The target is a barstar family protein from Enterobacterales.

Target sequence: MIFKFYEKYPSLDISQVFCARIDPEIRLSSELLKSFYYLLWFPGYFGFNWDALNDCLCDLSWIDSKKIVIIHEKLPELLDGEKVIYLDILSHAVLSWQDDNALDFEVYFKQEDKQQIEELLTLAKRNEESKG

Starting antibody Fv, numbered sequentially along each chain: VH: EVQLQQSGAELVRAGSSVKMSCKASGYTYTSYNINWVKQRPGQGLEWIGYINLDNGVTKYNEKFKGKTTLTVDKSSSTAYMQLRSLTSEDSAVYFCARKLGYGSFGALAYWGQGTTLTVSS VL: DIQMTQTTSSLSASLGDRVTISCRASQDIRNHLNWYQQKPDGTVSLLIYYASKLQSGVPSRFSGSGSGTDYSLTISNLEQEDIATYFCQQARGGQLTFGGGTKLEIK

Co-folded model of the target and the binder:
Amino acid sequence: MIFKFYEKYPSLDISQVFCARIDPEIRLSSELLKSFYYLLWFPGYFGFNWDALNDCLCDLSWIDSKKIVIIHEKLPELLDGEKVIYLDILSHAVLSWQDDNALDFEVYFKQEDKQQIEELLTLAKRNEESKG
Amino acid sequence: EVQLQQSGAELVRAGSSVKMSCKASGYTYTSYNINWVKQRPGQGLEWIGYINLDNGVTKYNEKFKGKTTLTVDKSSSTAYMQLRSLTSEDSAVYFCARKLGYGSFGALAYWGQGTTLTVSS
Amino acid sequence: DIQMTQTTSSLSASLGDRVTISCRASQDIRNHLNWYQQKPDGTVSLLIYYASKLQSGVPSRFSGSGSGTDYSLTISNLEQEDIATYFCQQARGGQLTFGGGTKLEIK
């Protein structure tokens, strides 16, 4: 399973885990990108676009922690196409770190959002295939 | 389908400047970086830098900072690369390229056909 | 800067052979290593990304392997259409650098 789904907010030891909580009130991609910039200490060259988010989530070398956790209490209410892009980026970042001993990178969503998230990820896969 | 169409071949004098283009089409979201790559005759590939089509943010390989200027026309989805103070070292094929997609690990899946630049003395 | 080295610049092999092309990074690139094919007409195509993932539409006779600083591209039944120059490329740290290329020819 790429993402972790919770019913009860996870109990995390913040002395061992670098945790970023995504504000449930975010409704714009610009707000979301700015939130990531500050929460994960992105470098000053961050371009505030989806490509830049992807590059930074697949690097994270400026954070001195063995475990980074991104927690959502709510899937942000972005435009539907943007939700697909966001989830695609997060899923590929998780996969990027899956076989790497340098960093344990986890993304949490609430259990009630699981069905919507799985549907959006299926749509992302379909869109890639239909471009052939 | 994603397509990157580059401008035609250029023959220019040493010391002058040249500007070439890369028009992106065939996708619905335009917040991708357009990367530029140089290939001298019989040589390998050298990354020049990128520009974001949506907000114009650039990143340059340090080697090319004094040589190149990347710009964008968002309304036409066209990236431009200007090379200044041309020398014979600038004679090359220049490609534009775009990443595979989000979560692509930096892989460049879409390539333009290349623009050949010949610099004459 | 992360430098990419392909020590073999030219390689000759026979049709049907198994061919391995090597690529070495100057530092650990955490599998952020991609392989490209450039046909004689100049056309560049992505073959392998993230060290071992096969790009859509690429024949299964192509495979990638390696980790850390050492990576390889393998062609496991060389065909005439595989005559090309092969480049590795790293994408760690926001910089892109390519290996010098390996030109593959048929004996």

All structures and changes in binding described here are computed predictions, not measurements.

## Light-chain G93E

With light-chain G93E, predicted binding is much weaker than for the starting design. Light-chain Gly93 only brushes target Asp59, and the mutant cannot be placed on the target reliably. Repulsion between the new glutamate and that aspartate is a plausible cause. The starting design remains the parent sequence, meaning the best design so far, from which each mutant is made.

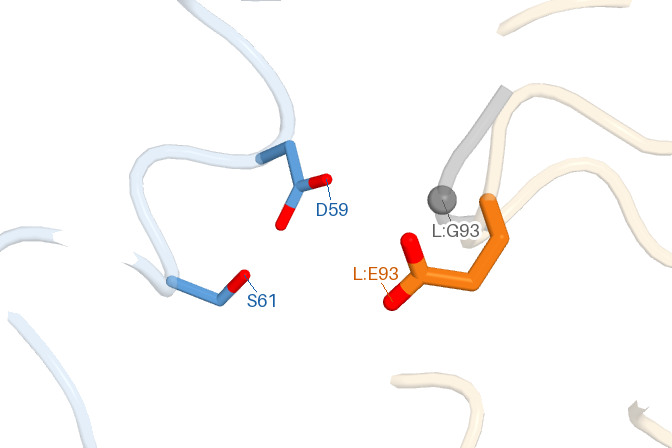
Light-chain G93E laid onto the parent's pose near target Asp59 and Ser61, with the old residue in gray, the new in orange and the target's in blue. Each close-up shows one of several predicted models, with close polar atoms joined by dashes; the description keeps to bonds found in a majority of the models.

## Heavy-chain N52D, light-chain H32R

The mutant combining heavy-chain N52D and light-chain H32R ranks far higher and becomes the parent sequence. Heavy-chain Asp52 still rests against target Asn49 and adds a hydrogen bond to it. Light-chain His32 scarcely reached the target, whereas the longer arginine hydrogen-bonds to the backbone of target Cys58. The pose also shifts, bringing heavy-chain Tyr29 against target Val84 and Asn127. Either replacement, or both, could account for the gain.

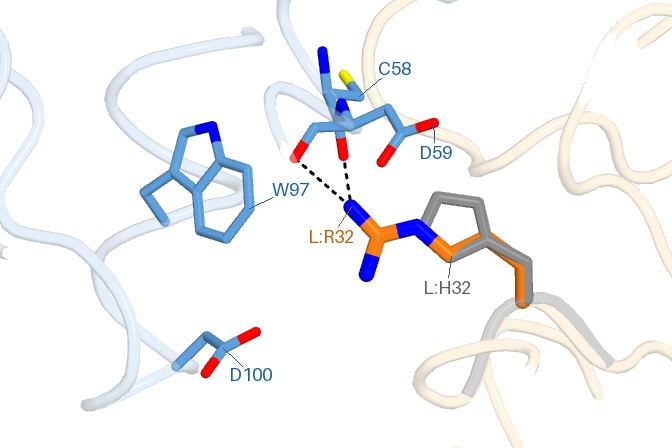
Light-chain H32R, with the old binder laid onto the new pose, beside target Cys58, Asp59, Trp97 and Asp100.

## Heavy-chain Y102E, light-chain G93K

Together, heavy-chain Y102E and light-chain G93K give a far poorer predicted binder, and neither is kept. In the parent sequence, heavy-chain Tyr102 lies against target Asn54, Ile85, Asp88, Ile89 and His92. The mutant has no dependable pose. Trading a ring for a carboxylate beside isoleucines and an aspartate is probably costly, although the lysine may share the blame.

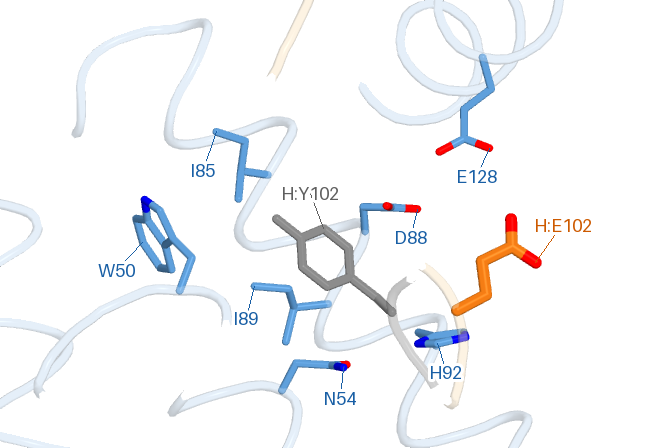
Heavy-chain Y102E among target Asn54, Ile85, Asp88, Ile89 and His92.

## Light-chain A91K

The modelled interaction gets stronger with light-chain A91K, which is carried forward. Alanine made no consistent contact, but lysine reaches target Asp55 and forms a salt bridge. Light-chain Arg32 also gains a salt bridge, to target Asp59. As the only change, this replacement earns the credit, and it suggests that a long, positive side chain suits this acidic stretch of the target.

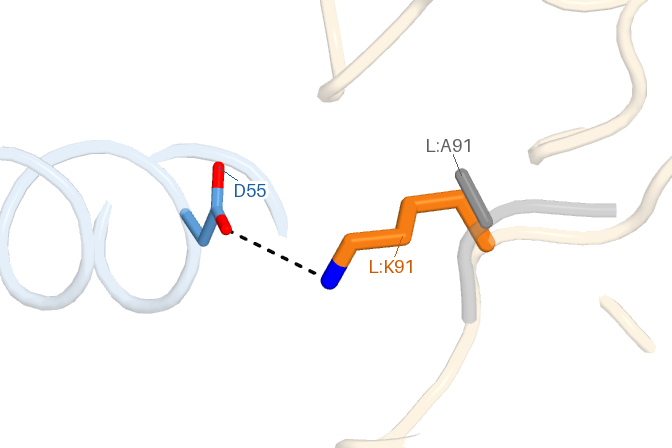
Light-chain A91K beside target Asp55.

## Heavy-chain G26E and N33A

Heavy-chain G26E and N33A rank far below the parent sequence and are dropped. Heavy-chain position 26 only grazes the target, before and after. At heavy-chain position 33, alanine keeps the backbone hydrogen bond to target Asp51 but loses asparagine's packing there and its side-chain hydrogen bonds to target Asn49 and Asp51. Heavy-chain Lys99 also loses its salt bridge to that aspartate, while heavy-chain Asp52 comes close to it. Poorer packing and charge pairing around target Asp51 may explain the fall.

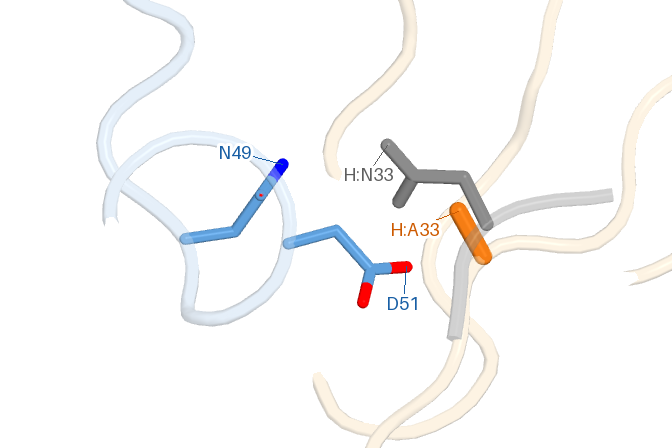
Heavy-chain N33A next to target Asn49 and Asp51.

## Heavy-chain T28Q, S31L and K59Y, light-chain K53Y

A mutant with heavy-chain T28Q, S31L and K59Y plus light-chain K53Y is far inferior by the score, so the parent sequence stands. New contacts do form: heavy-chain Leu31 meets target Ile85, heavy-chain Tyr59 meets target Tyr45, and light-chain Tyr53 hydrogen-bonds to target Asp99. However, heavy-chain positions 28 and 29 lose their packing against target Asn127, and the latter also leaves target Ile85. Those losses, or the removal of lysines facing an acidic target, may outweigh the additions.

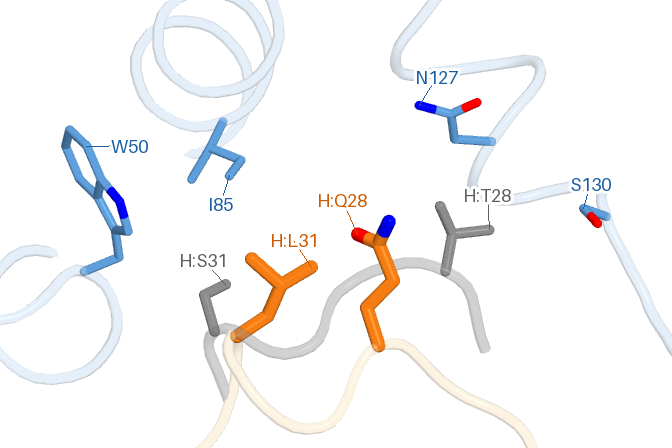
Heavy-chain S31L and T28Q with target Trp50, Ile85, Asn127 and Ser130.

## Heavy-chain Y29P and Y102R

With heavy-chain Y29P and Y102R, the modelled interaction gets much weaker, and both are discarded. Proline gives up the packing of heavy-chain Tyr29 against target Ile85 and Asn127, and its hydrogen bond to Asp88. Heavy-chain Arg102 forms salt bridges with target Asp51 and Asp88 but no longer covers Ile85. Added charge pairs apparently do not make up for taking both rings away from this hydrophobic residue, and proline may also distort its loop.

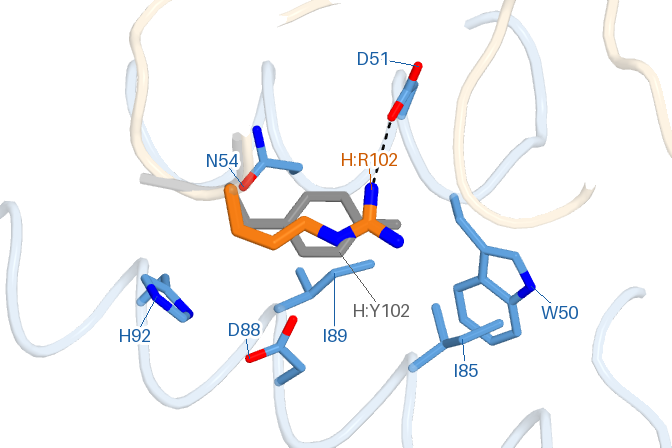
Heavy-chain Y102R among target Asp51, Asn54, Ile85, Asp88, Ile89 and His92.

## Light-chain G94N

Light-chain G94N ranks lower and is not retained. Asparagine packs against target Tyr45, which glycine hardly touched, but heavy-chain Lys99 loses its hydrogen bond to the backbone of target Asp51, and light-chain Arg30 stops packing against target Ser61. The local contact does not explain the result; the loop may need glycine's flexibility.

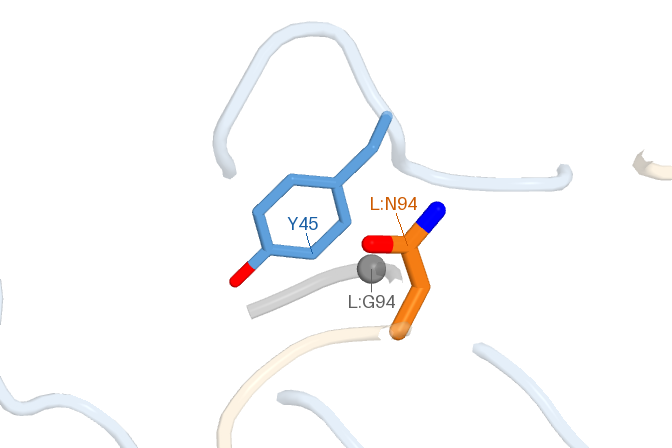
Light-chain G94N beside target Tyr45.

## Heavy-chain V57S and G101N

Heavy-chain V57S and G101N make a better predicted binder, and both enter the parent sequence. Where valine merely skimmed target Gly47, the hydroxyl of heavy-chain Ser57 hydrogen-bonds to target Asn49, although heavy-chain Asp52 loses its own bond to that residue. Heavy-chain Asn101 makes little contact itself, but its loop neighbours Lys99 and Tyr102 gain hydrogen bonds to target Asn54. The benefit could come from the serine, from a better seated loop, or from both.

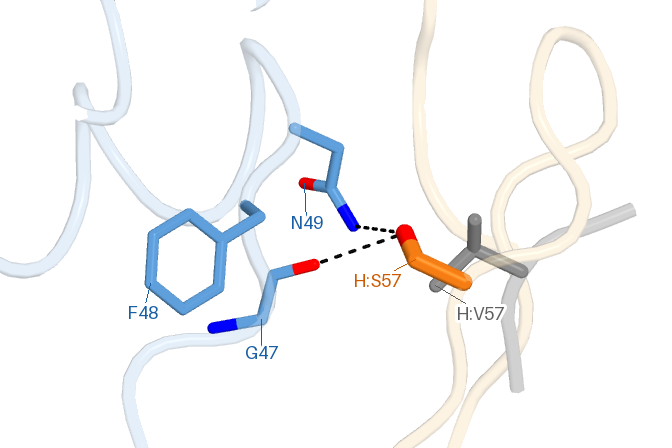
Heavy-chain V57S near target Gly47, Phe48 and Asn49.

## Heavy-chain Y50H and Y102L

When heavy-chain Y50H is paired with Y102L, predicted binding is far weaker, and the parent sequence is unchanged. Heavy-chain Tyr50 was only marginally in contact, and histidine makes no lasting contact there. The larger change is at heavy-chain position 102, where leucine loses the tyrosine's packing across target Asn54, Ile85, Ile89 and His92 and only grazes Asp88. This hints that the site needs a broad ring as well as hydrophobicity.

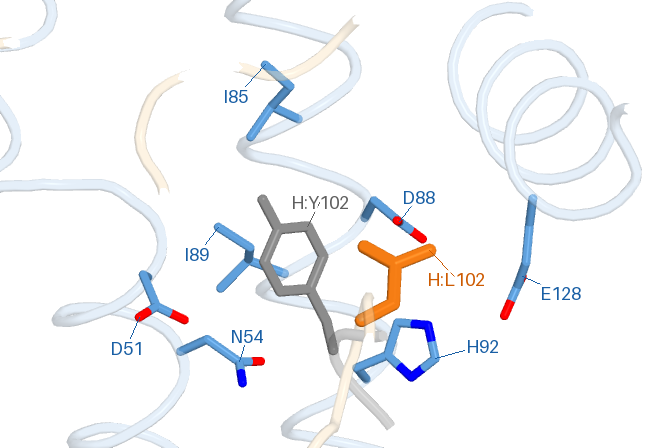
Heavy-chain Y102L with target Asn54, Ile85, Asp88, Ile89 and His92.

## Heavy-chain K99H, light-chain Y50K

The mutant carrying heavy-chain K99H and light-chain Y50K is inferior by the score and is set aside. Heavy-chain Lys99 formed salt bridges with target Asp51 and Asp55 and a hydrogen bond to Asn54. Histidine, shorter and mostly neutral, holds none of these. Light-chain position 50 had little contact to lose, so the missing heavy-chain lysine is the likelier cause, even though light-chain Lys91 picks up a salt bridge to target Asp51.

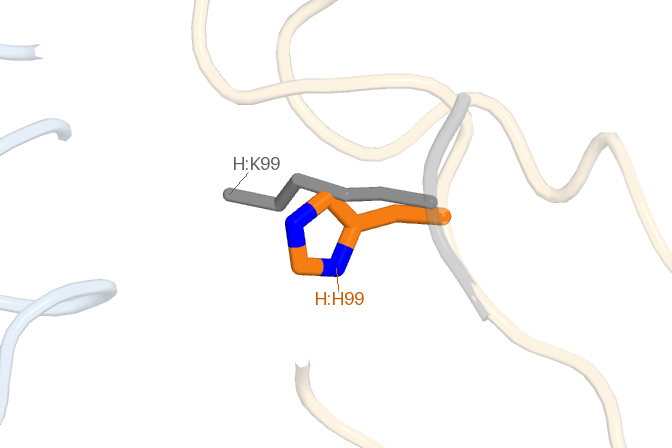
Heavy-chain K99H, with the old binder laid onto the new pose and no target residue near enough to draw.

## Light-chain N31K and G93R

Light-chain N31K and G93R leave predicted binding about the same, and the parent sequence stays as it is. Neither residue at light-chain position 31 engages the target steadily. At light-chain position 93, glycine's backbone hydrogen bond to target Asp59 gives way to arginine packing against target Tyr45, which may be an even trade.

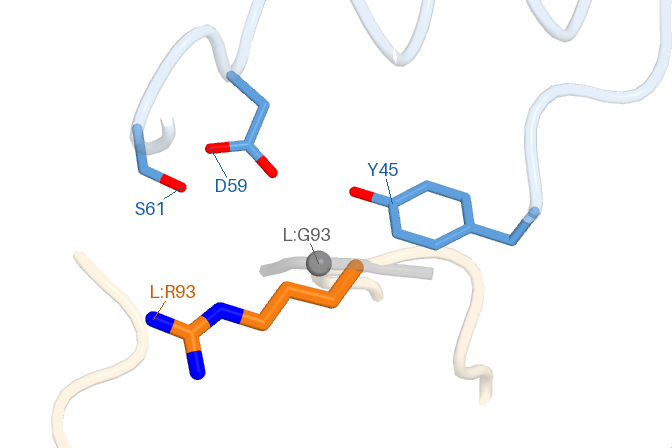
Light-chain G93R near target Tyr45, Asp59 and Ser61.

## Heavy-chain Y27F, N33H and Y50W, light-chain R30K

Combining heavy-chain Y27F, N33H and Y50W with light-chain R30K yields a mutant that ranks far lower and is not taken further. Heavy-chain His33 adds contacts around target Asn49, Asp51 and Ala52, while heavy-chain Trp50 remains peripheral. Heavy-chain Phe27 loses the tyrosine's contact with target Lys131, and light-chain position 30 exchanges a salt bridge to target Asp100 for a hydrogen bond to the backbone of Ser61. The lost contacts or crowding by larger rings could be responsible, but the effects cannot be separated.

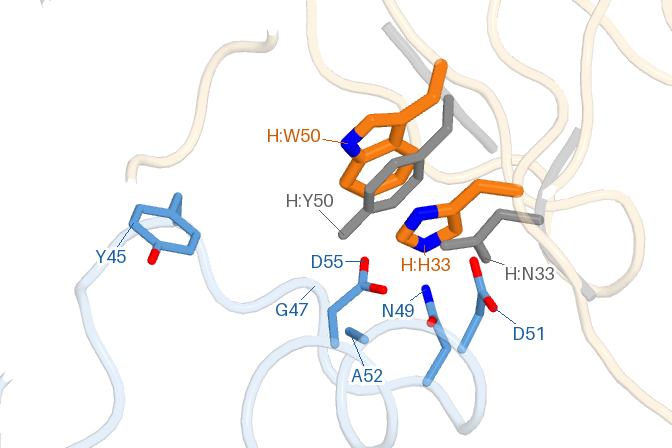
Heavy-chain N33H and Y50W with target Gly47, Asn49, Asp51 and Ala52.

## Heavy-chain Y29R and S57N

Heavy-chain Y29R and S57N rank about level with the parent sequence, which is retained. Arginine loses the tyrosine's contact with target Asn127 but still lies against Ile85, perhaps using the hydrocarbon part of its side chain. Asparagine swaps the serine's hydrogen bond to target Asn49 for bonds to the backbone of Gly47 and Phe48. Both positions seem to tolerate a replacement that does similar work.

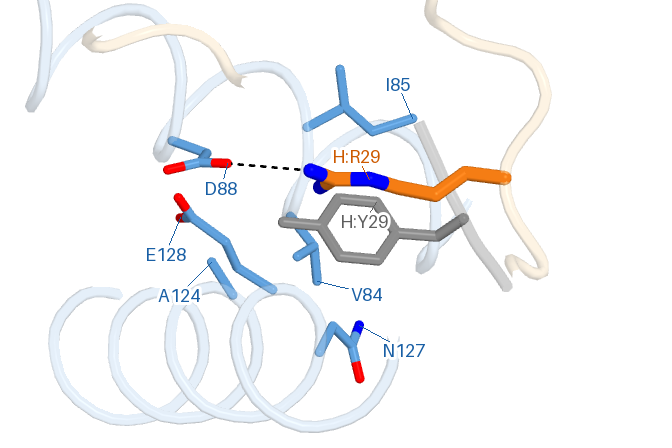
Heavy-chain Y29R among target Val84, Ile85, Asp88 and Asn127.

## Heavy-chain T30S and Y102L

With heavy-chain T30S and Y102L, the mutant is a much poorer predicted binder and is dropped. Heavy-chain Ser30 gains a contact with target Ile85 that threonine lacked. Heavy-chain Leu102 keeps the backbone hydrogen bond to target Asn54, but its packing shrinks to Ile89, and heavy-chain Lys99 loses hydrogen bonds to target Asp51 and Asn54. Y102L has now fared badly alongside different partners, which points to the leucine as the cause.

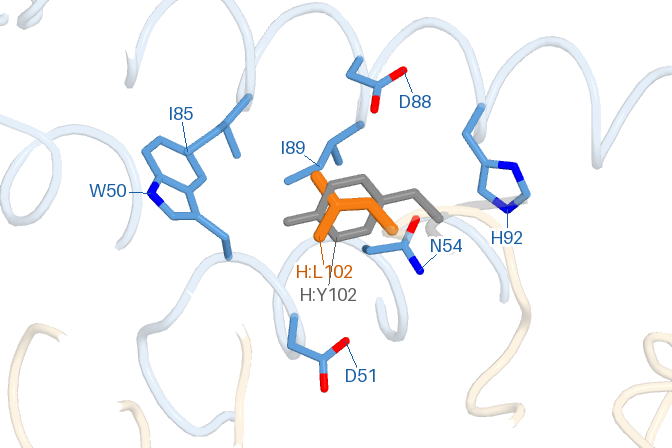
Heavy-chain Y102L beside target Trp50, Asn54, Ile85, Ile89 and His92.

## Heavy-chain N33V and Y102F, light-chain N31K and G93R

Heavy-chain N33V and Y102F, together with light-chain N31K and G93R, are superior by the score, and all are carried forward. Heavy-chain Phe102 preserves most of the tyrosine's contacts, leaving target Asp88 and gaining Trp50. Heavy-chain Val33 lacks the hydrogen bonds that asparagine made but, unlike alanine, still packs against target Asp51. Light-chain Arg93 again meets target Tyr45, and light-chain Lys31 stays out of steady contact.

The light-chain pair was neutral by itself, so the gain probably depends on one or both heavy-chain replacements. Better nonpolar packing may offset the polar losses, which include the salt bridge from heavy-chain Lys99 to target Asp55.

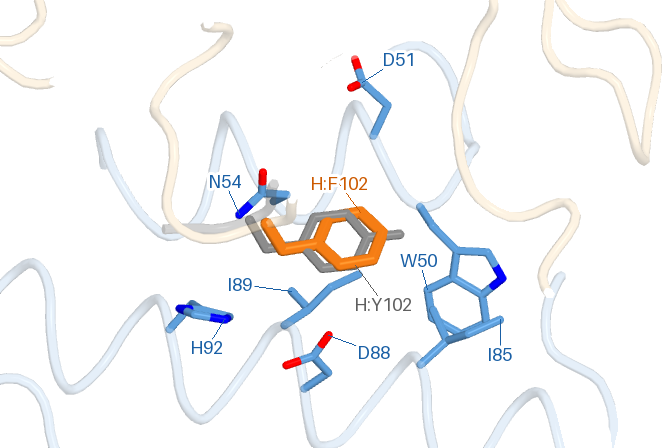
Heavy-chain Y102F among target Trp50, Asn54, Ile85, Asp88, Ile89 and His92.

## Heavy-chain S31R and G103S

After heavy-chain S31R and G103S, the modelled interaction gets weaker, and neither is adopted. Heavy-chain Arg31 touches target Ile85 as serine did, and heavy-chain Ser103 makes firmer contact with target His92 than glycine. However, heavy-chain Tyr29 loses its hold on target Ile85 and Asn127. The bulky arginine may displace it, though an effect of losing the glycine cannot be excluded.

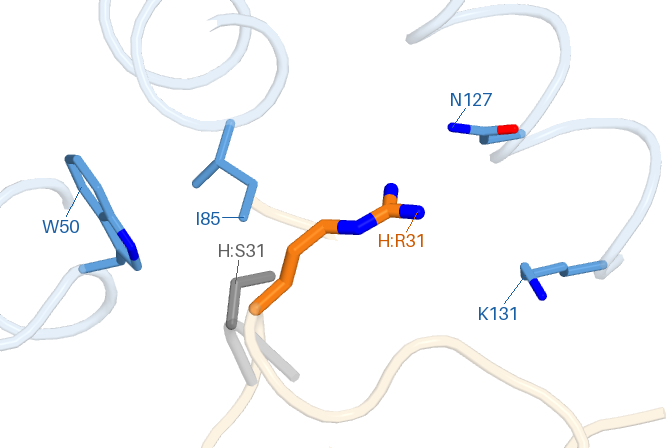
Heavy-chain S31R with target Trp50, Ile85, Asn127 and Lys131.

## What the predictions favor

The best design overall ranks far higher than the start. It carries heavy-chain N33V, N52D, V57S, G101N and Y102F, and light-chain N31K, H32R, A91K and G93R.

Final sequence: VH: EVQLQQSGAELVRAGSSVKMSCKASGYTYTSYVINWVKQRPGQGLEWIGYIDLDNGSTKYNEKFKGKTTLTVDKSSSTAYMQLRSLTSEDSAVYFCARKLNFGSFGALAYWGQGTTLTVSS VL: DIQMTQTTSSLSASLGDRVTISCRASQDIRKRLNWYQQKPDGTVSLLIYYASKLQSGVPSRFSGSGSGTDYSLTISNLEQEDIATYFCQQKRRGQLTFGGGTKLEIK

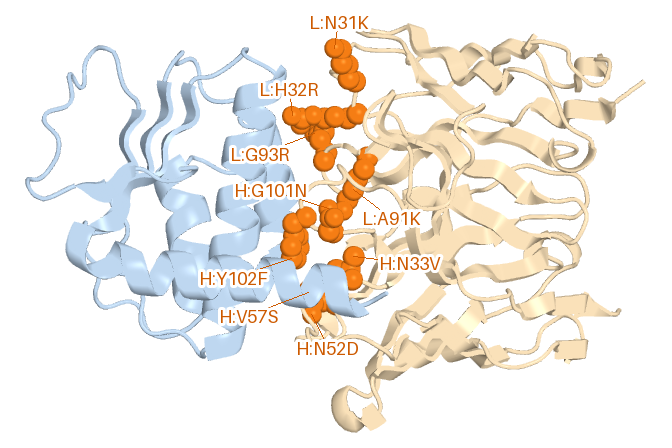
The whole final complex, with the target in pale blue, the binder in pale orange and side chains that differ from the start as orange spheres.

The predictions favor an aromatic ring, phenylalanine or tyrosine, at heavy-chain position 102, spread over target Asn54, Ile85, Ile89 and His92. Nearby, heavy-chain position 29 does best with a side chain that stays against target Ile85, as tyrosine or arginine can.

They also favor long, positive side chains aimed at the target's aspartates: heavy-chain Lys99 and light-chain Lys91 at target Asp51 and Asp55, and light-chain Arg30 at target Asp100. Light-chain Arg32 adds a hydrogen bond to the backbone of target Cys58. Small polar residues at heavy-chain positions 52, 55 and 57 suit the target loop from Gly47 to Asn49, and a medium-sized valine or asparagine at heavy-chain position 33 fits against target Asp51.

The predictions argue against glutamate at light-chain position 93 and asparagine at light-chain position 94. Less directly, because those mutants carry other replacements, they argue against leucine or a charged residue at heavy-chain position 102, the loss of heavy-chain Lys99, and bulk at heavy-chain position 31. Extra contacts at the edge tend not to help when the aromatic packing or central salt bridges are disturbed.